User: The target is a DUF3240 domain-containing protein from Pseudomonadota. The site mixes nonpolar side chains with charged ones across a helix and neighboring strands, so a binder must cover greasy surface without leaving buried charges unpaired. The starting design is an 87-residue minibinder.

Target: MTKRLDACLTLILPKGLEARILDKLLQHPEWVGPFNTHRVEGHGDPGGIESPREQVRGRAERVRIEILMDASHVAELLQELRSELPSPDVAWWLSPVLDSGALA

Starting binder: SEEELEKAIKEAQEYARKRVKEYVEEHGIKPPFSAKETREIYDFLEGDEEFRKLLEKVLREAGQETEAARRVYLVIFLINALDALQQ

Predicted complex (target, then binder):
Amino acid sequence: MTKRLDACLTLILPKGLEARILDKLLQHPEWVGPFNTHRVEGHGDPGGIESPREQVRGRAERVRIEILMDASHVAELLQELRSELPSPDVAWWLSPVLDSGALA
Amino acid sequence: SEEELEKAIKEAQEYARKRVKEYVEEHGIKPPFSAKETREIYDFLEGDEEFRKLLEKVLREAGQETEAARRVYLVIFLINALDALQQ
């Protein structure tokens, strides 16, 4: 029957928390489907700004995690993440997903 | 309209906050809520007939009357209610 992957939970977080988030997701294969990560990169100024020396704060090394999952378990997942990662630097938003599948 | 949508959201939000608070107090549940407790509260709110009507109104005003949207909006109202109790 039932593949209830009807929500996309998006998290934006400091890179240093990425592994812990991914570990938590892997503990709940019954809640989450596929997920992916993407580095949030600042726009480089080709003419001037040397990237290595400035923005060492977590903002320069943020990760976006997009999680296709069962909407009914989102609140549960967020509470587990909150208990392990009580950080104000993790933002999230939630979107409905009307349908999903593998192309092939 | 946007104004009617905002009013419907506010009404659903206030109702969910009230009912979730009543449920947790009745069952002796305290924040921070575990995942299991959160699931129980989810099931309670999902089964509340008056909340279901308020949620349907929100979905109608938002033009998002799909099952996926219903489930996502329910979760958002639940999260809001839980956050209100954890503050």
């Amino acid at each position: 029957m039932t593949k209830r992957l009807d929500a996309c939970l998006t998290l934006i977080l400091p890179k240093g928390l990425e592994a812990r988030i991914l570990d938590k997701l892997l503990q709940h294969p019954e809640w989450v489907g596929p997920f992916n990560t993407h580095r949030v990169e600042g726009h480089g100024d080709p003419g001037g700004i040397e990237s290595p020396r400035e923005q060492v704060r977590g903002r320069a090394e943020r990760v976006r995690i997009e999680i296709l999952m069962d909407a009914s378990h989102v609140a549960e997942l967020l509470q587990e993440l909150r208990s392990e990662l009580p950080s104000p630097d993790v933002a999230w938003w939630l979107s409905p997903v009307l349908d999903s599948g593998a192309l092939a | 309209s946007e104004e009617e949508l905002e009013k419907a959201i506010k009404e659903a939000q206030e109702y969910a906050r009230k009912r979730v608070k009543e449920y947790v107090e009745e069952h002796g549940i305290k924040p921070p809520f575990s995942a299991k407790e959160t699931r129980e509260i989810y099931d309670f709110l999902e089964g509340d007939e008056e909340f279901r009507k308020l949620l349907e109104k929100v979905l109608r005003e938002a033009g998002q009357e799909t099952e996926a949207a219903r489930r996502v909006y329910l979760v958002i109202f639940l999260i809001n209610a839980l956050d209100a109790l954890q503050q």

Expert: Every structure and outcome here is a computed prediction, and none has been measured.

User: Is binding impaired by E4A?

Expert: No, it's predicted to be preserved. Neither glutamate nor alanine at this spot in the binder's first helix makes steady contact with the target. The starting design remains the best so far.

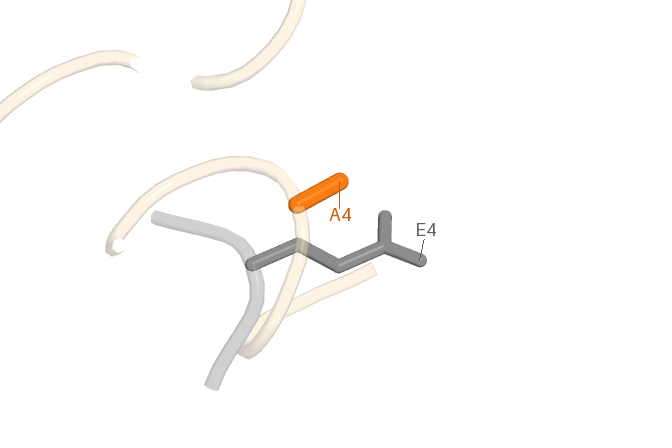
E4A, with the old side chain gray and the new one orange; target residues, blue in close-ups, are too distant to appear. Throughout, dashed lines are the polar contacts of just the one model drawn; the text goes by what most predictions agree on, which may be fewer bonds.

User: Does A35R outperform the best design so far?

Expert: No, it's predicted to underperform. Ala35, in the binder's second helix, rests against target Glu76 and Glu80. Arginine leaves Glu80 and reaches target His28 and Trp31, forming no salt bridge despite the nearby acids. It may be too large here.

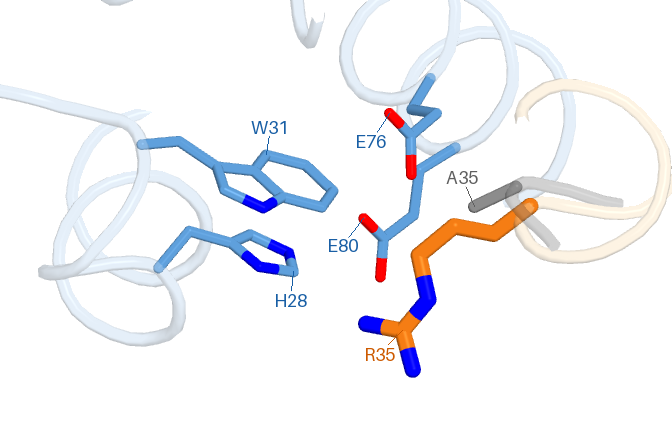
A35R with target His28, Trp31, Glu76 and Glu80.

User: What would you expect T38W to do to binding?

Expert: Probably weaken it. Binder Thr38, a turn along, lies against target Ala75, Glu76 and Gln79. Tryptophan adds a hydrogen bond to Gln79 but loses Glu76, while binder Ile79 loses target Ala75 and Leu78. The large ring may disturb the surrounding fit.

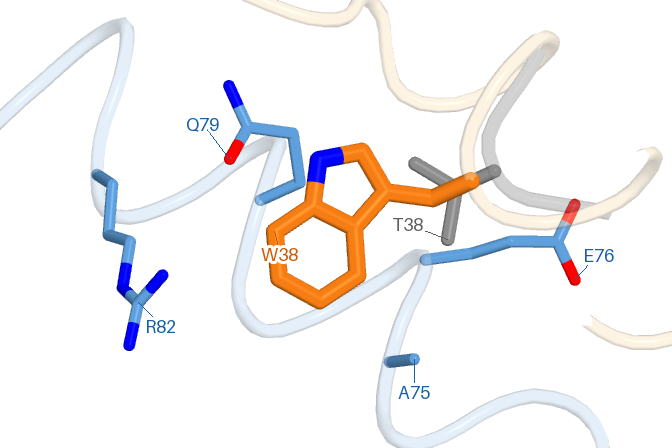
T38W with target Ala75, Glu76, Gln79 and Arg82.

User: Up, down, or flat: binding after R39K+D83S?

Expert: Down, in the prediction. Binder Arg39 hydrogen-bonds to target Ser72, backbone included, and forms a salt bridge with Glu76; lysine merely leans on Glu76. In the binder's fourth helix, serine gives up Asp83's salt bridge to target Arg82. Either loss could be responsible.

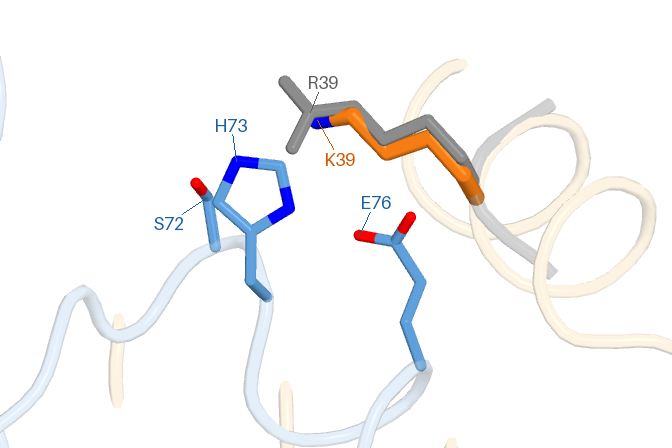
R39K with target Ser72, His73 and Glu76.

User: Is binding impaired by D83E?

Expert: No, it's expected to hold. Glutamate is longer but keeps the negative charge and the salt bridge to target Arg82.

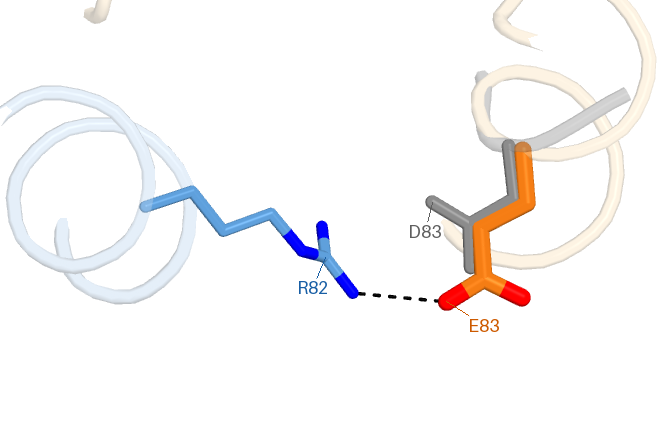
D83E with target Arg82.

User: Does A69L+L82A outperform the best design so far?

Expert: No, predicted performance is on par. In the binder's fourth helix, position 69 only grazes target Pro96 with either side chain, and Leu82 has just a marginal contact with target Gln79 to lose.

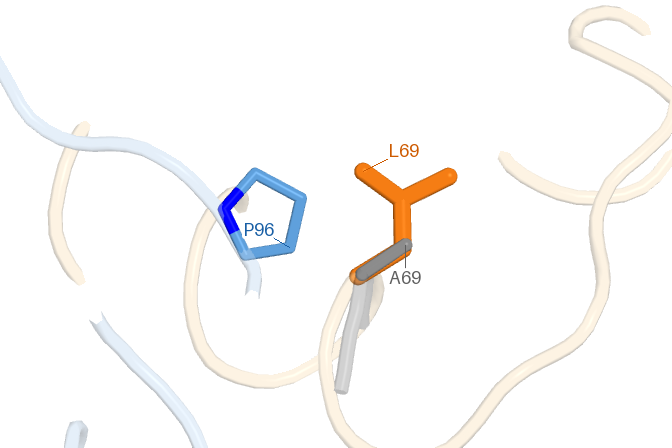
A69L with target Pro96.

User: What would you expect from R71Y+D83Q?

Expert: Probably much weaker binding. The binder loses the charges that pair Arg71 with target Asp6 and Asp70, and Asp83 with target Arg82. That is a plausible cause, but the variant cannot be placed reliably on the target, so its new contacts are unknown.

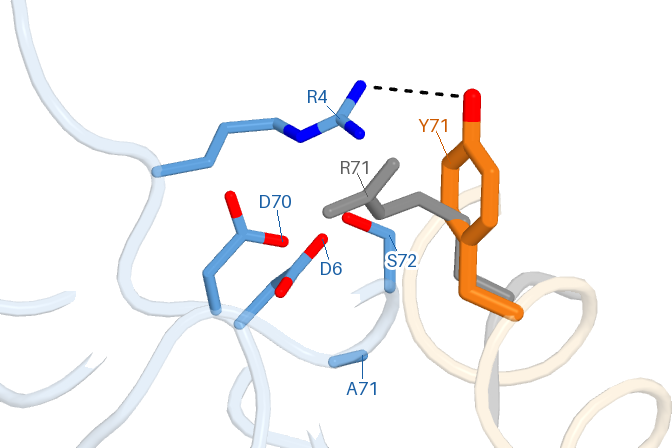
R71Y with target Arg4, Asp6 and Asp70.

User: Up, down, or flat after A35N+T38I?

Expert: Flat, as modelled. Both binder positions keep their partners, and Asn35 adds a hydrogen bond to target Glu80, while binder Val75 and Ile79 lose some packing. Isoleucine branches next to the backbone, like threonine, which may help it fit. No substitution has been carried forward yet.

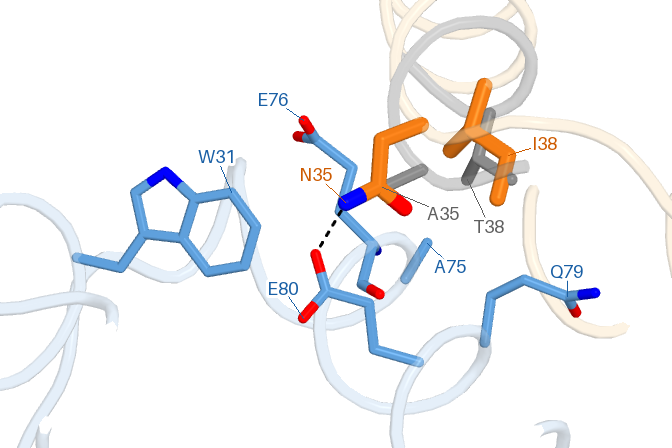
A35N+T38I with target Ala75, Glu76, Gln79 and Glu80.

User: Is binding impaired by Q13R+A68P?

Expert: Not at all; it's predicted to be enhanced. In the binder's fourth helix, Ala68 only skims the target, whereas proline's ring settles against target Asp6, Val97 and Leu98. Binder Arg71 also gains a hydrogen bond to target Ser72. Position 13 has no steady contact either way, so proline is the likelier cause, though this trial doesn't isolate it. Both substitutions are carried forward.

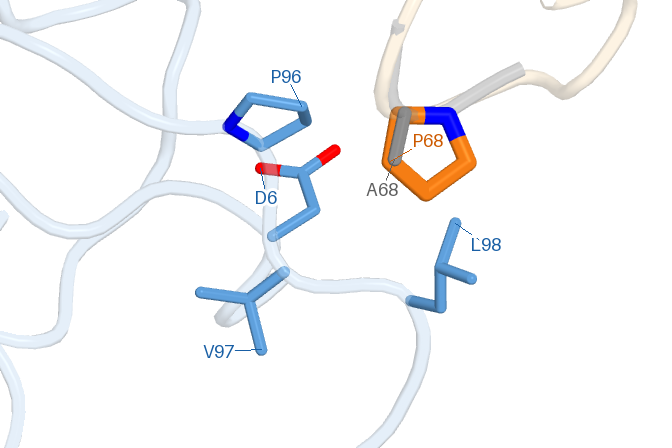
A68P with target Asp6, Pro96, Val97 and Leu98.

User: Does adding T38L outperform this new best design?

Expert: No, it's predicted to do far worse. Leucine loses threonine's contact with target Ala75. Binder Ala35 also comes off target Glu76 and Glu80, and binder Arg39 loses its bond to the target's Ser72 backbone. Together with the tryptophan and isoleucine trials, this suggests position 38 prefers a compact, beta-branched shape.

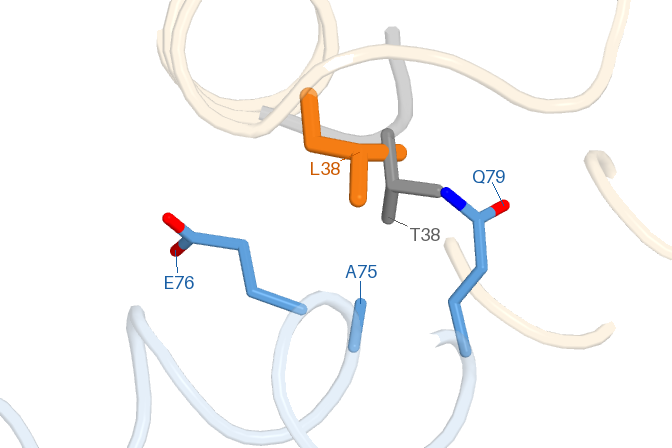
T38L with target Ala75, Glu76 and Gln79.

User: What would you expect A35Y to do to binding?

Expert: Probably weaken it. Tyrosine keeps alanine's partners and adds target His28 and Trp31, while binder Arg71 loses its bond to target Ser72. As with arginine, a longer reach brings a poorer result, suggesting limited room.

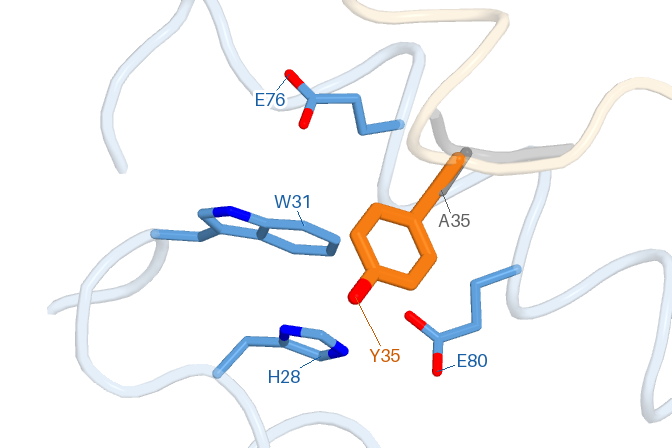
A35Y with target His28, Trp31, Glu76 and Glu80.

User: Up, down, or flat after V72G?

Expert: Sharply down, by prediction. Val72, in the binder's fourth helix, covers target Leu94 and Pro96. Glycine hardly reaches Leu94, and binder Thr66 loses target Leu98. Removing the side chain probably leaves a nonpolar gap and may loosen the helix.

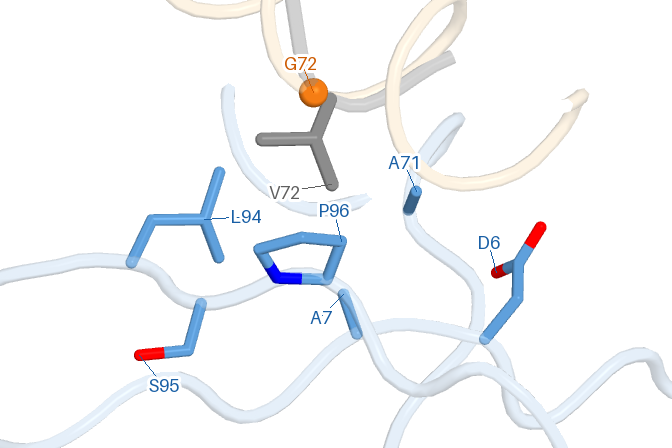
V72G with target Leu94, Ser95 and Pro96.

User: Is binding impaired by V75A?

Expert: Not at all; predicted binding improves, and V75A is kept. Binder Val75 presses on target Val74 and Leu94, which alanine only brushes. Binder Gln86 gains a hydrogen bond to target Gln79, while binder Arg71 loses its bond to target Ser72. These contacts don't clearly explain the gain.

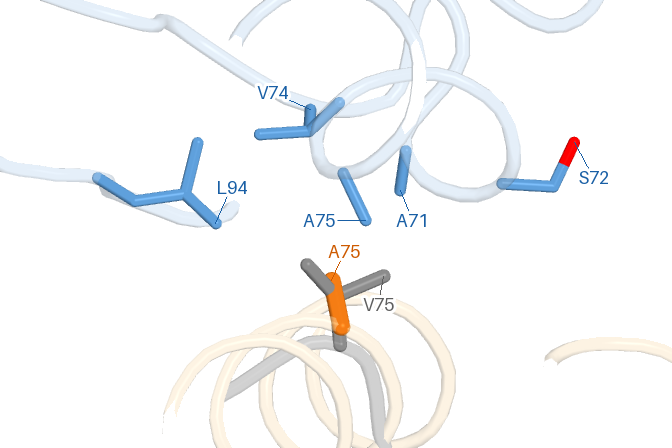
V75A with target Ala71, Val74 and Leu94.

User: Does R71Y alone outperform the best design so far?

Expert: No, its predicted binding is far weaker. Tyrosine makes only glancing contacts and forfeits both salt bridges, to target Asp6 and Asp70. With binder Asp83 intact, this trial isolates Arg71, whose pairing with two acids apparently outweighs any repulsion from target Arg4 nearby.

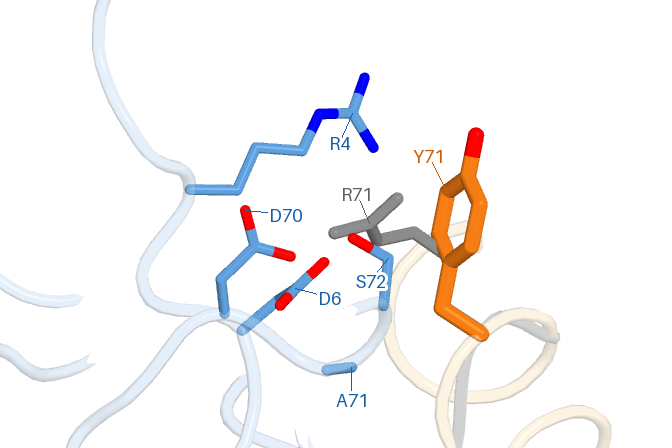
R71Y with target Arg4, Asp6, Asp70 and Ala71.

User: What would you expect from L5E+I76L?

Expert: Probably stronger binding. In the binder's fourth helix, Ile76 scarcely meets target Leu94, while leucine nestles against both Trp92 and Leu94. Branching farther from the backbone may suit this nonpolar strand surface. Binder position 5 has no steady contact before or after, but an indirect contribution can't be excluded. Both substitutions are kept.

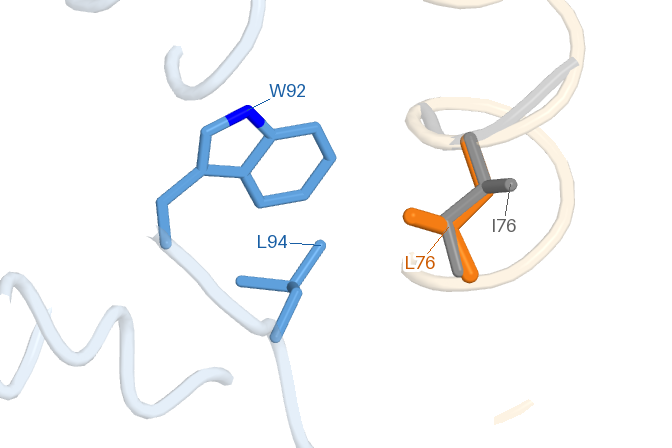
I76L with target Trp92 and Leu94.

User: Up, down, or flat after R39T+Q86Y?

Expert: Down, as computed. Binder Thr39 hydrogen-bonds to target Glu76 but lacks arginine's salt bridge and both its bonds to target Ser72. Binder Tyr86 hydrogen-bonds to target Gln79 and lies against Arg82, both of which glutamine only grazed. Losing Arg39 is the likelier cause, though it is never replaced alone.

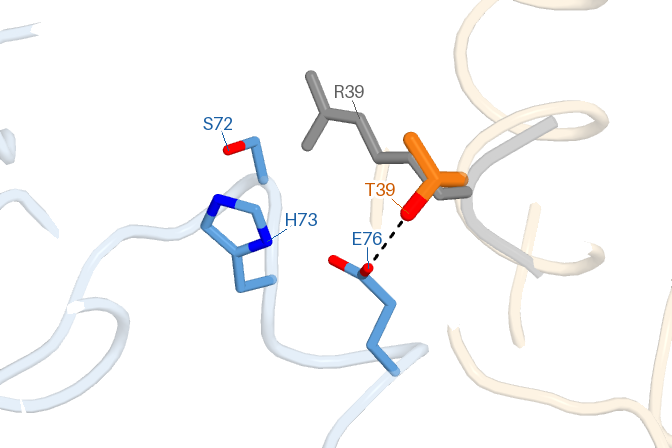
R39T with target Ser72, His73 and Glu76.

User: Which design is best overall?

Expert: The one carrying L5E+Q13R+A68P+V75A+I76L. It is predicted to bind far better than the start, with a confidently modelled interface.

Final binder: SEEEEEKAIKEAREYARKRVKEYVEEHGIKPPFSAKETREIYDFLEGDEEFRKLLEKVLREAGQETEPARRVYLALFLINALDALQQ

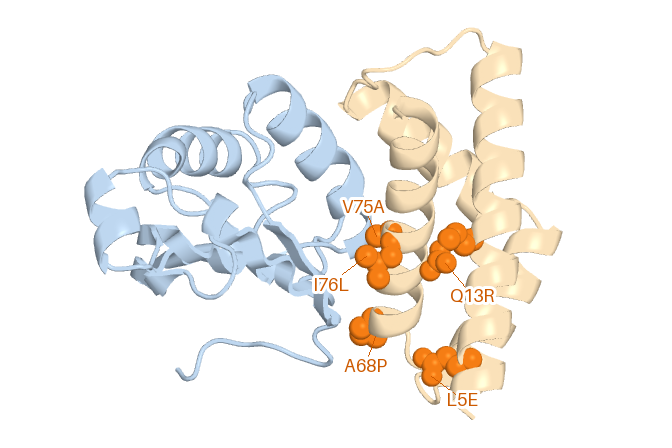
The final complex, with the target pale blue, the binder pale orange and side chains that differ from the start as orange spheres.

User: What does this target want from a binder?

Expert: The predictions favor close nonpolar packing flanked by paired charges. On the binder's fourth helix, Val72, Leu76 and Ile79 supply aliphatic side chains for the patch around target Trp92, Leu94 and Pro96. Alanine is favored over valine at binder position 75. Pro68 and Leu76 both add packing, though each arrives alongside another substitution.

Among the charges, the clearest case is binder Arg71, facing target Asp6 and Asp70. Paired substitutions also suggest keeping binder Arg39 for target Ser72 and Glu76, and an acid at binder position 83 for target Arg82, where aspartate and glutamate fare alike.

On the binder's second helix, the predictions favor a small residue at 35 and a beta-branched one at 38. They argue against arginine or tyrosine at 35, leucine or tryptophan at 38, glycine at 72, and giving up the salt bridges.